# A helical minibinder against a class I SAM-dependent methyltransferase

The starting design is a 65-residue minibinder that rests its second and third helices against a class I SAM-dependent methyltransferase from Pseudomonadota. All structures and binding changes described here come from computation, with no laboratory measurement behind them.

Target, possibly one domain of a larger protein: MGTTAADFWRHNTDLRDITPRGERFPEVGLFDVLRSACQGVVFDFGCGDGRLSPAFDPDRYFGFDINATALKVARVTNPKHRYVTQWLPADTWLAWTVLLHVPDDELPAVLDGANRYSRIVVGEVMGRRWRREGEPPVFNREPEEYEAMFERPVMRMQVPYPRYGCDLTVLVFD

Starting binder: MRRRREEIDELLEELEAFLEEEGVPEEQEEAFLEAVAEAESEAEGRFILRKIMSRVRARNRRRRQ

This is the structural model for those sequences.
């Protein structure tokens, strides 16, 4: 029994809101990428304050986060969208800038859960060179590490993230 | 309790001024203020406040584009 990925997220959300950058997602085409990659009903794993919720119709979206305070914000800012505290069945499991915060010893349990979904979408800065200690720590992985754990057909995409001088890697598993 | 109340009142005043400046509709304003008012501590209230302000600024930027 170890600390779950959910417990890790609780600690990180108390530090900083990194996602004011969410308001620039449409500027770089992110919402179009998300709508294209995510099919059917979307389960937004680690939704935070609902930064990605506006990309999706409310009736085809569930946001999940262990941080109750973040969900309070999500609900009041996106009152038509639904937010839950338990995993739910859906067509797409989406983790956007989430898995890099999950330590190596907790990751397999999270991915075992995600592997039950018909489609999995992971987006974040990938590559071990991006790892750093501090607050919050990040555990960036090579795309190949995620691909090896799912054993499913995968498509890779790169989304420019010029604000930070890098790309986000998007992996779509079927 | 009384100290938490005074601190929360200050956050509510700050949020109310921000929401008026940003032109947030009354229905949304009431919900935002209630979320901060129900905070269990000044730290939680401030966190909620900062998140709401960030989200409102983001929404208003998108509308202007």
């Amino acid at each position: 029994m170890g600390t779950t990925a959910a417990d890790f997220w609780r600690h990180n959300t108390d530090l900083r809101d990194i996602t004011p950058r969410g308001e620039r997602f449409p500027e770089v085409g992110l919402f179009d990428v998300l709508r294209s990659a995510c099919q059917g009903v979307v389960f937004d794993f680690g939704c935070g304050d609902g930064r990605l919720s506006p990309a999706f119709d409310p009736d085809r979206y569930f946001g999940f986060d262990i941080n109750a305070t973040a969900l309070k914000v999500a609900r009041v800012t996106n009152p038509k969208h639904r937010y839950v505290t338990q995993w739910l069945p859906a067509d797409t499991w989406l983790a956007w800038t989430v898995l890099l915060h999950v330590p190596d010893d907790e990751l397999p349990a999270v991915l075992d859960g995600a592997n039950r979904y018909s489609r999995i979408v992971v987006g974040e800065v990938m590559g071990r060179r991006w790892r750093r200690e501090g607050e919050p720590p990040v555990f960036n992985r090579e795309p190949e590490e995620y691909e090896a754990m799912f054993e499913r057909p995968v498509m890779r995409m790169q989304v420019p993230y010029p604000r930070y001088g890098c790309d986000l890697t998007v992996l779509v598993f079927d | 309790m009384r100290r938490r109340r005074e601190e929360i009142d200050e956050l509510l005043e700050e949020l109310e001024a921000f929401l008026e400046e940003e032109g947030v509709p009354e229905e949304q304003e009431e919900a935002f203020l209630e979320a901060v008012a129900e905070a269990e501590s000044e730290a939680e209230g401030r966190f909620i406040l900062r998140k709401i302000m960030s989200r409102v600024r983001a929404r208003n930027r998108r509308r202007r584009q």

The binder's helix 2 places F32 and A35 against target V76. Helix 3 runs along the same target helix, from E44 beside target T69 and K72, through F47, I48, K51 and I52, to R55 at target T77. Substitutions are always in the binder, and each mutant is compared with the current lead, the best design up to that point.

## F47E

Binder F47, in helix 3, lies against target T13, T69 and A70. With glutamate there, the design is a poorer predicted binder. It has no reliable placement on the target, perhaps because a charge is ill suited to the methyl groups that the ring covered.

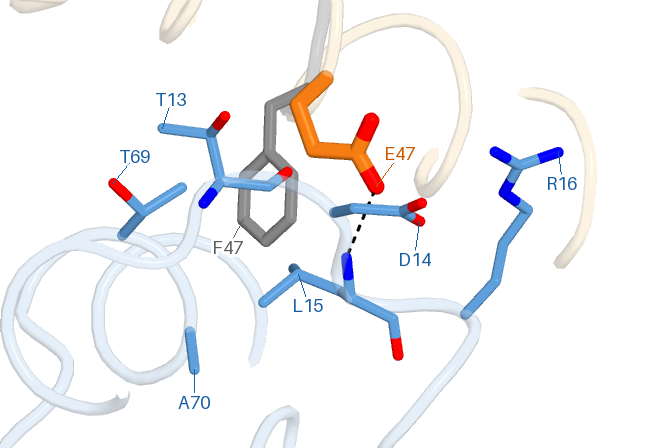
F47E near target T13, T69 and A70, with the old side chain gray, the new one orange and target residues blue. These views use one predicted model apiece and draw its polar contacts as dashes; only those that persist from model to model count as bonds in the text.

## F47Y

Tyrosine replaces the same ring beside target T13, T69 and A70. By the model, this mutant is far more likely to bind, and it becomes the current lead. Y47 touches target T13, T69 and V73, while binder R55 gains a hydrogen bond to target T77. The hydroxyl has no evident partner, so the contacts do not fully explain the gain.

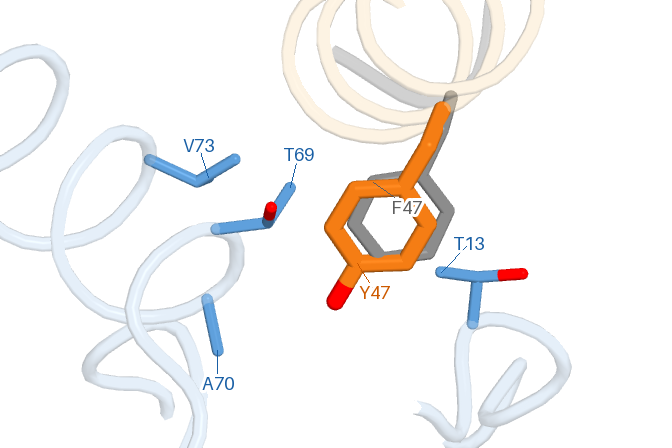
F47Y with target T13, T69, A70 and V73.

## I48Q

Binder I48 sits in helix 3 against target T69 and V73. Glutamine makes a much poorer predicted binder, with no dependable bound position. The branched hydrocarbon probably shields these target side chains in a way that a flexible amide cannot.

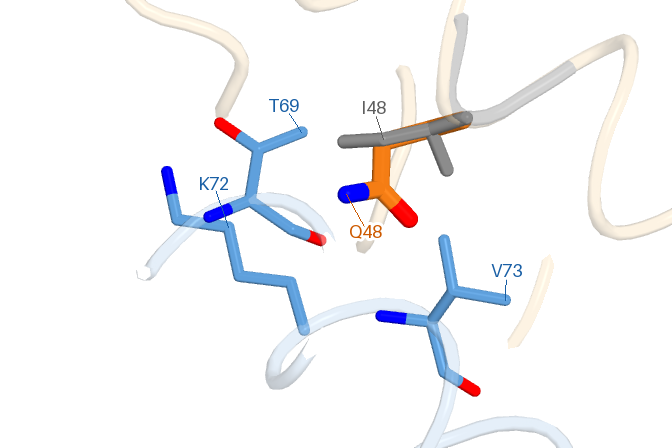
I48Q laid onto the earlier design's pose, beside target T69, K72 and V73.

## Y47F+R59P

Binder Y47 touches target T13, T69 and V73, and R59, later in helix 3, hydrogen-bonds to the backbone of target T77. The double mutant is far less likely to bind, by the model, and its placement is uncertain. Restoring phenylalanine undoes the earlier gain, while proline removes a hydrogen bond donor and may disrupt the helix.

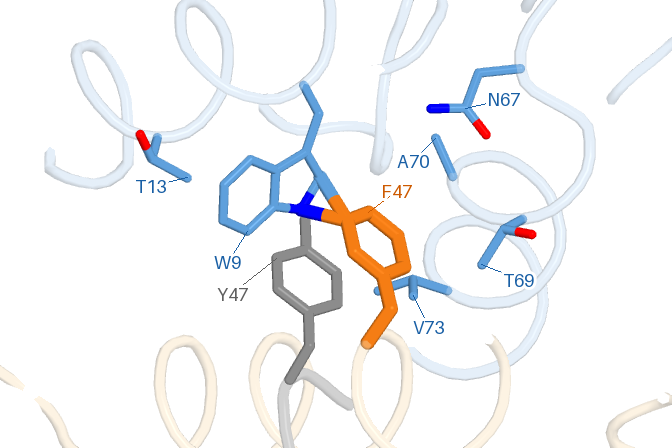
Y47F with target T13, T69, A70 and V73.

## Y47K+R55M

This pair replaces the binder's tyrosine at target T13, T69 and V73 together with R55, which forms a salt bridge to target D49 and hydrogen bonds to the D49 backbone and T77. The result is a much poorer predicted binder that finds no convincing pose. Losing either the ring or the charge pair could be responsible.

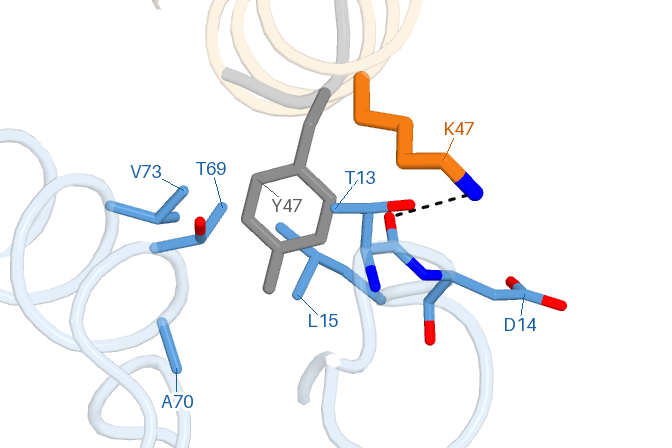
Y47K near target T13, T69 and V73.

## A35K

Binder A35, in helix 2, meets target V76. Lysine leaves the design far less likely to bind, by the model, and without a well-defined fit. A long, charged side chain may crowd a spot where a methyl group sufficed.

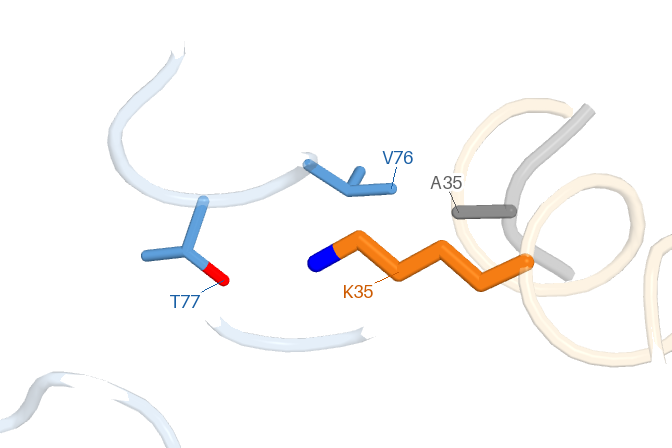
A35K beside target V76 and T77.

## R55L

Here only binder R55 changes, the residue linking target D49 and T77. The leucine mutant is a much poorer predicted binder, and no trustworthy complex emerges. Leucine suits a helix but offers neither charge nor side-chain hydrogen bonds, which suggests that these polar links matter.

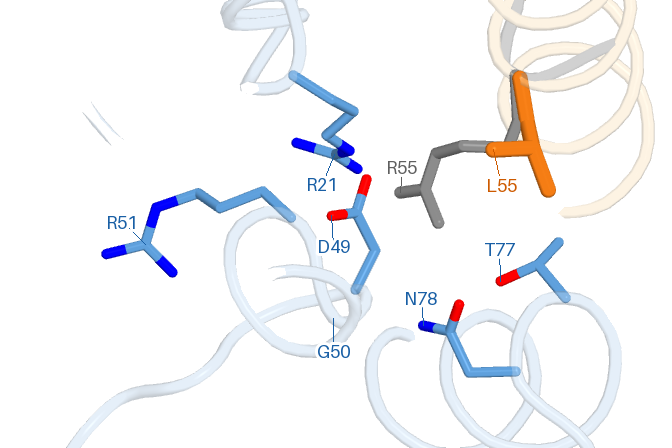
R55L laid onto the earlier design's pose, near target D49, R51 and T77.

## F32M

The ring of binder F32, in helix 2, covers target V76 and T77. Methionine gives a far better predicted binder and is carried forward as the current lead.

M32 keeps the same partners, but the pose shifts. Binder A31 takes over from A35 at target V76, R55 reaches target R51, and R62 meets target E27. Binder Y47 leaves target V73, and R55 gives up its bond to the D49 backbone. A flexible nonpolar chain plausibly lets the helices settle where the rigid ring did not.

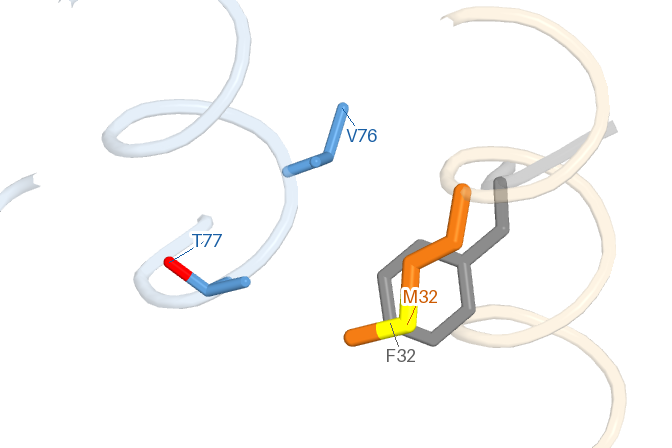
F32M against target V76 and T77.

## M32Q

Glutamine, similar in length, replaces binder M32 at target V76 and T77. The model rates this mutant less likely to bind. Q32 still touches V76 and hydrogen-bonds to its backbone, but loses T77, and binder R62 no longer packs against target E27. Flexibility alone appears insufficient without nonpolar character.

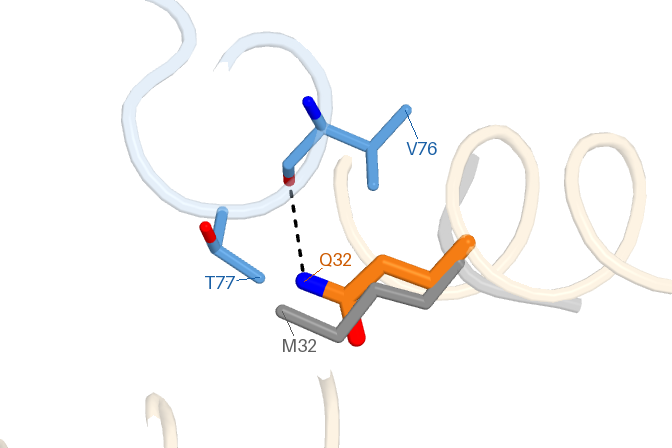
M32Q beside target V76 and T77.

## R50S+K51Y

In binder helix 3, R50 has no lasting contact with the target, whereas K51 lies against target D49 and V73. Changing both produces a much poorer predicted binder with an unresolved pose. A bulky ring may not fit beside D49, although the loss of R50 could also contribute.

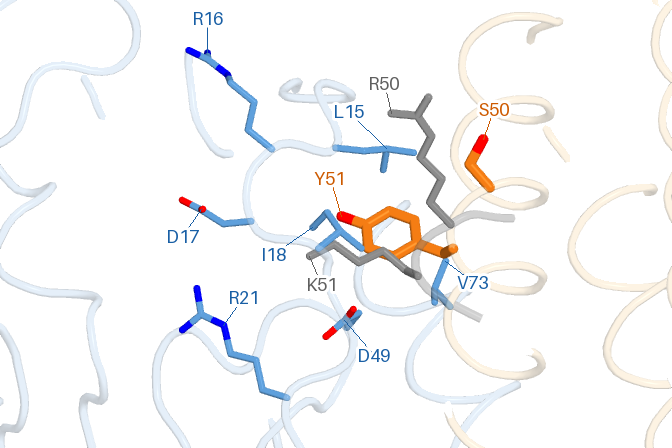
R50S+K51Y near target L15, I18, D49 and V73.

## A43R

Binder A43, in helix 3, only grazes the target's loop residue T13. With arginine, the design is about as likely to bind as before, by the model, and the current lead stands. R43 hydrogen-bonds to T13, but binder R62 loses its packing and salt bridge with target E27, so gain and loss may cancel.

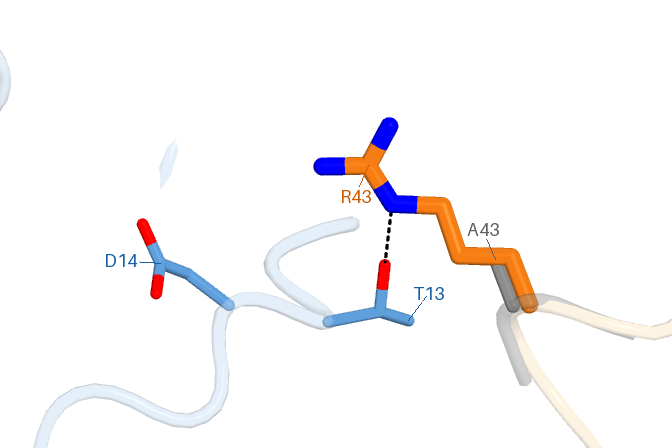
A43R with target T13 and D14.

## R55Q+R59E

Binder R55 pairs with target D49 and touches target R51 and T77, while R59 just brushes T77. Together these substitutions make the design far less likely to bind, by the model. Q55 hydrogen-bonds to the side chain and backbone of D49 but cannot form the salt bridge, and E59 remains peripheral. As with leucine at 55, the missing positive charge is a likely cause, though the added acid may share the blame.

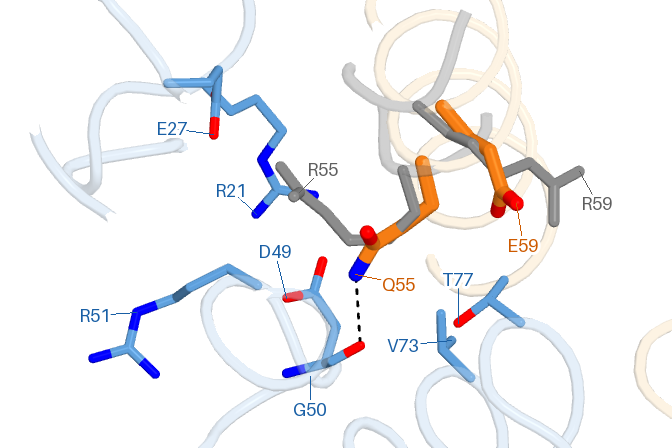
R55Q+R59E near target D49, R51 and T77.

## A58Y

Binder A58, late in helix 3, makes glancing contact with target E27. The tyrosine mutant is a poorer predicted binder. Y58 reaches target E23 and hydrogen bonds form to target T77 and N78, but the packing gained with M32 at target V76, R51 and E27 disappears. The ring may push the binder out of that arrangement.

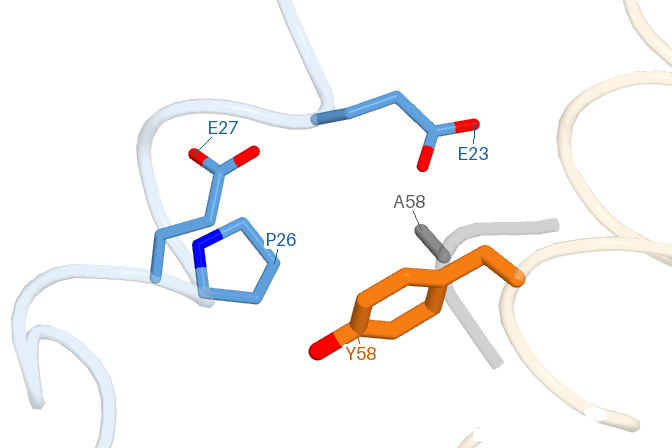
A58Y with target E23, P26 and E27.

## Q28F+A35V

In binder helix 2, Q28 skims target P79 and A35 skims target V76. Enlarging their nonpolar surface leaves the design far less likely to bind, by the model. F28 meets P79 and V35 meets target K72 and V76, yet binder A31 loses V76 and R62 loses target E27. Added bulk may displace the helix, though neither substitution is tested alone.

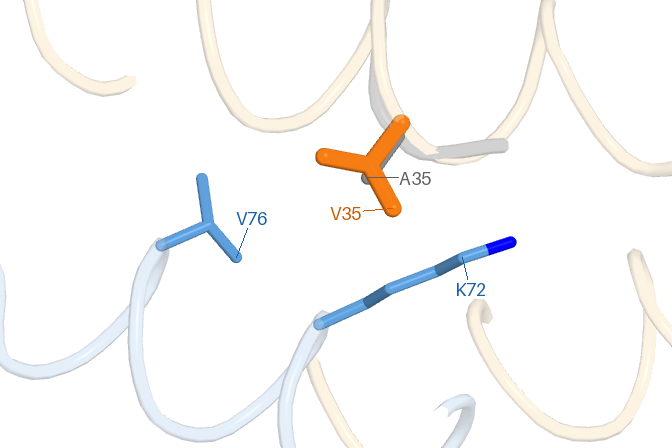
A35V beside target K72 and V76.

## E44I

Binder E44, in helix 3, hydrogen-bonds to target T69 and forms a salt bridge with target K72. Isoleucine yields a much poorer predicted binder. I44 hardly reaches target T13 and T69, and binder K51 loses target D49. The carboxylate seems to anchor this end of the helix.

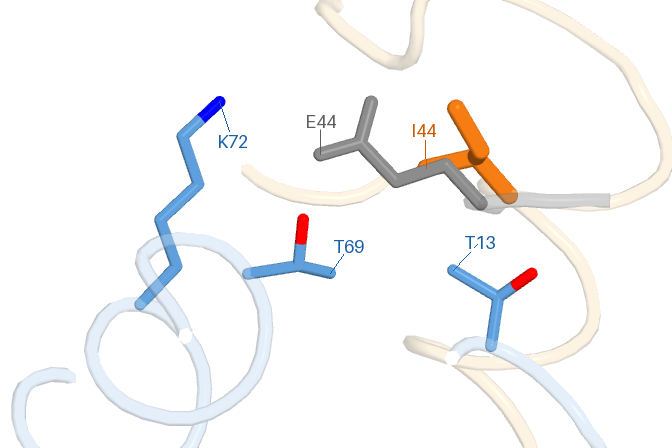
E44I with target T13, T69 and K72.

## A43R+K51S

Binder A43 lightly touches target T13, and K51 rests on target D49 and V73. This combination is more likely to bind, by the model, and becomes the current lead.

R43 hydrogen-bonds to T13, and S51 hydrogen-bonds to D49 while still touching V73. Binder I52 now reaches V73 too, although R62 stops packing against target E27. Since A43R alone made little difference, serine is the probable source of the gain, by itself or with R43. Its small size may allow a closer approach than lysine or tyrosine.

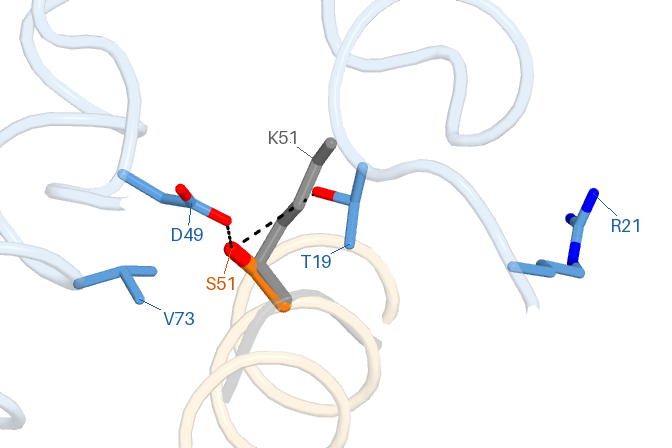
K51S with target D49 and V73.

## A31I+Y47I

Binder A31, in helix 2, touches target V76, and Y47 now spans target T13, L15, I18, T69 and A70. With isoleucine at both positions, the design is a poorer predicted binder. I31 keeps V76, but I47 misses A70, and binder S51 loses its hydrogen bond to target D49. Either the shorter reach at 47 or the bulk at 31 could account for this.

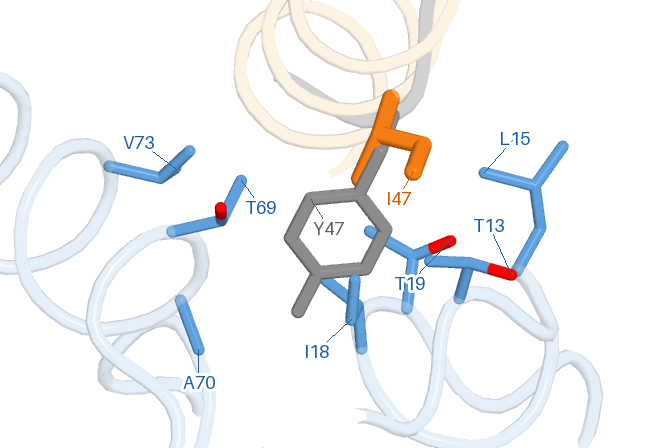
Y47I among target T13, L15, I18, T69 and A70.

## The final design

The best design carries F32M+A43R+F47Y+K51S. It is a far better predicted binder than the start, and its interface is modelled with confidence.

Final binder: MRRRREEIDELLEELEAFLEEEGVPEEQEEAMLEAVAEAESEREGRYILRSIMSRVRARNRRRRQ

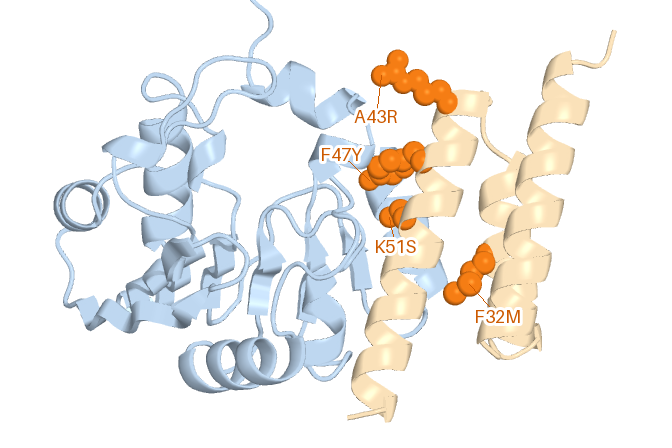
The final complex, with the target pale blue, the binder pale orange and the side chains that differ from the start as orange spheres.

## What the target asks of a binder

The predictions favor nonpolar cover along the target helix from T69 to T77. Binder I48 and I52 supply it from helix 3, and a flexible methionine at 32 suits target V76 and T77 better than a ring or an amide. At binder position 47, tyrosine is preferred, spanning target T13, L15, I18, T69 and A70.

Around this core, the model favors matched polar groups on the binder: glutamate at 44 for target T69 and K72, arginine at 55 for target D49, and a small serine at 51 that also bonds to D49. Arginine at 43 is tolerated but brings no predicted gain alone.

The predictions argue against charge at binder position 47, amides at 32 or 48, loss of the charges at 44 or 55, and larger side chains at 35 or 58. New contacts at the rim do not help in these models when they come at the cost of the existing fit.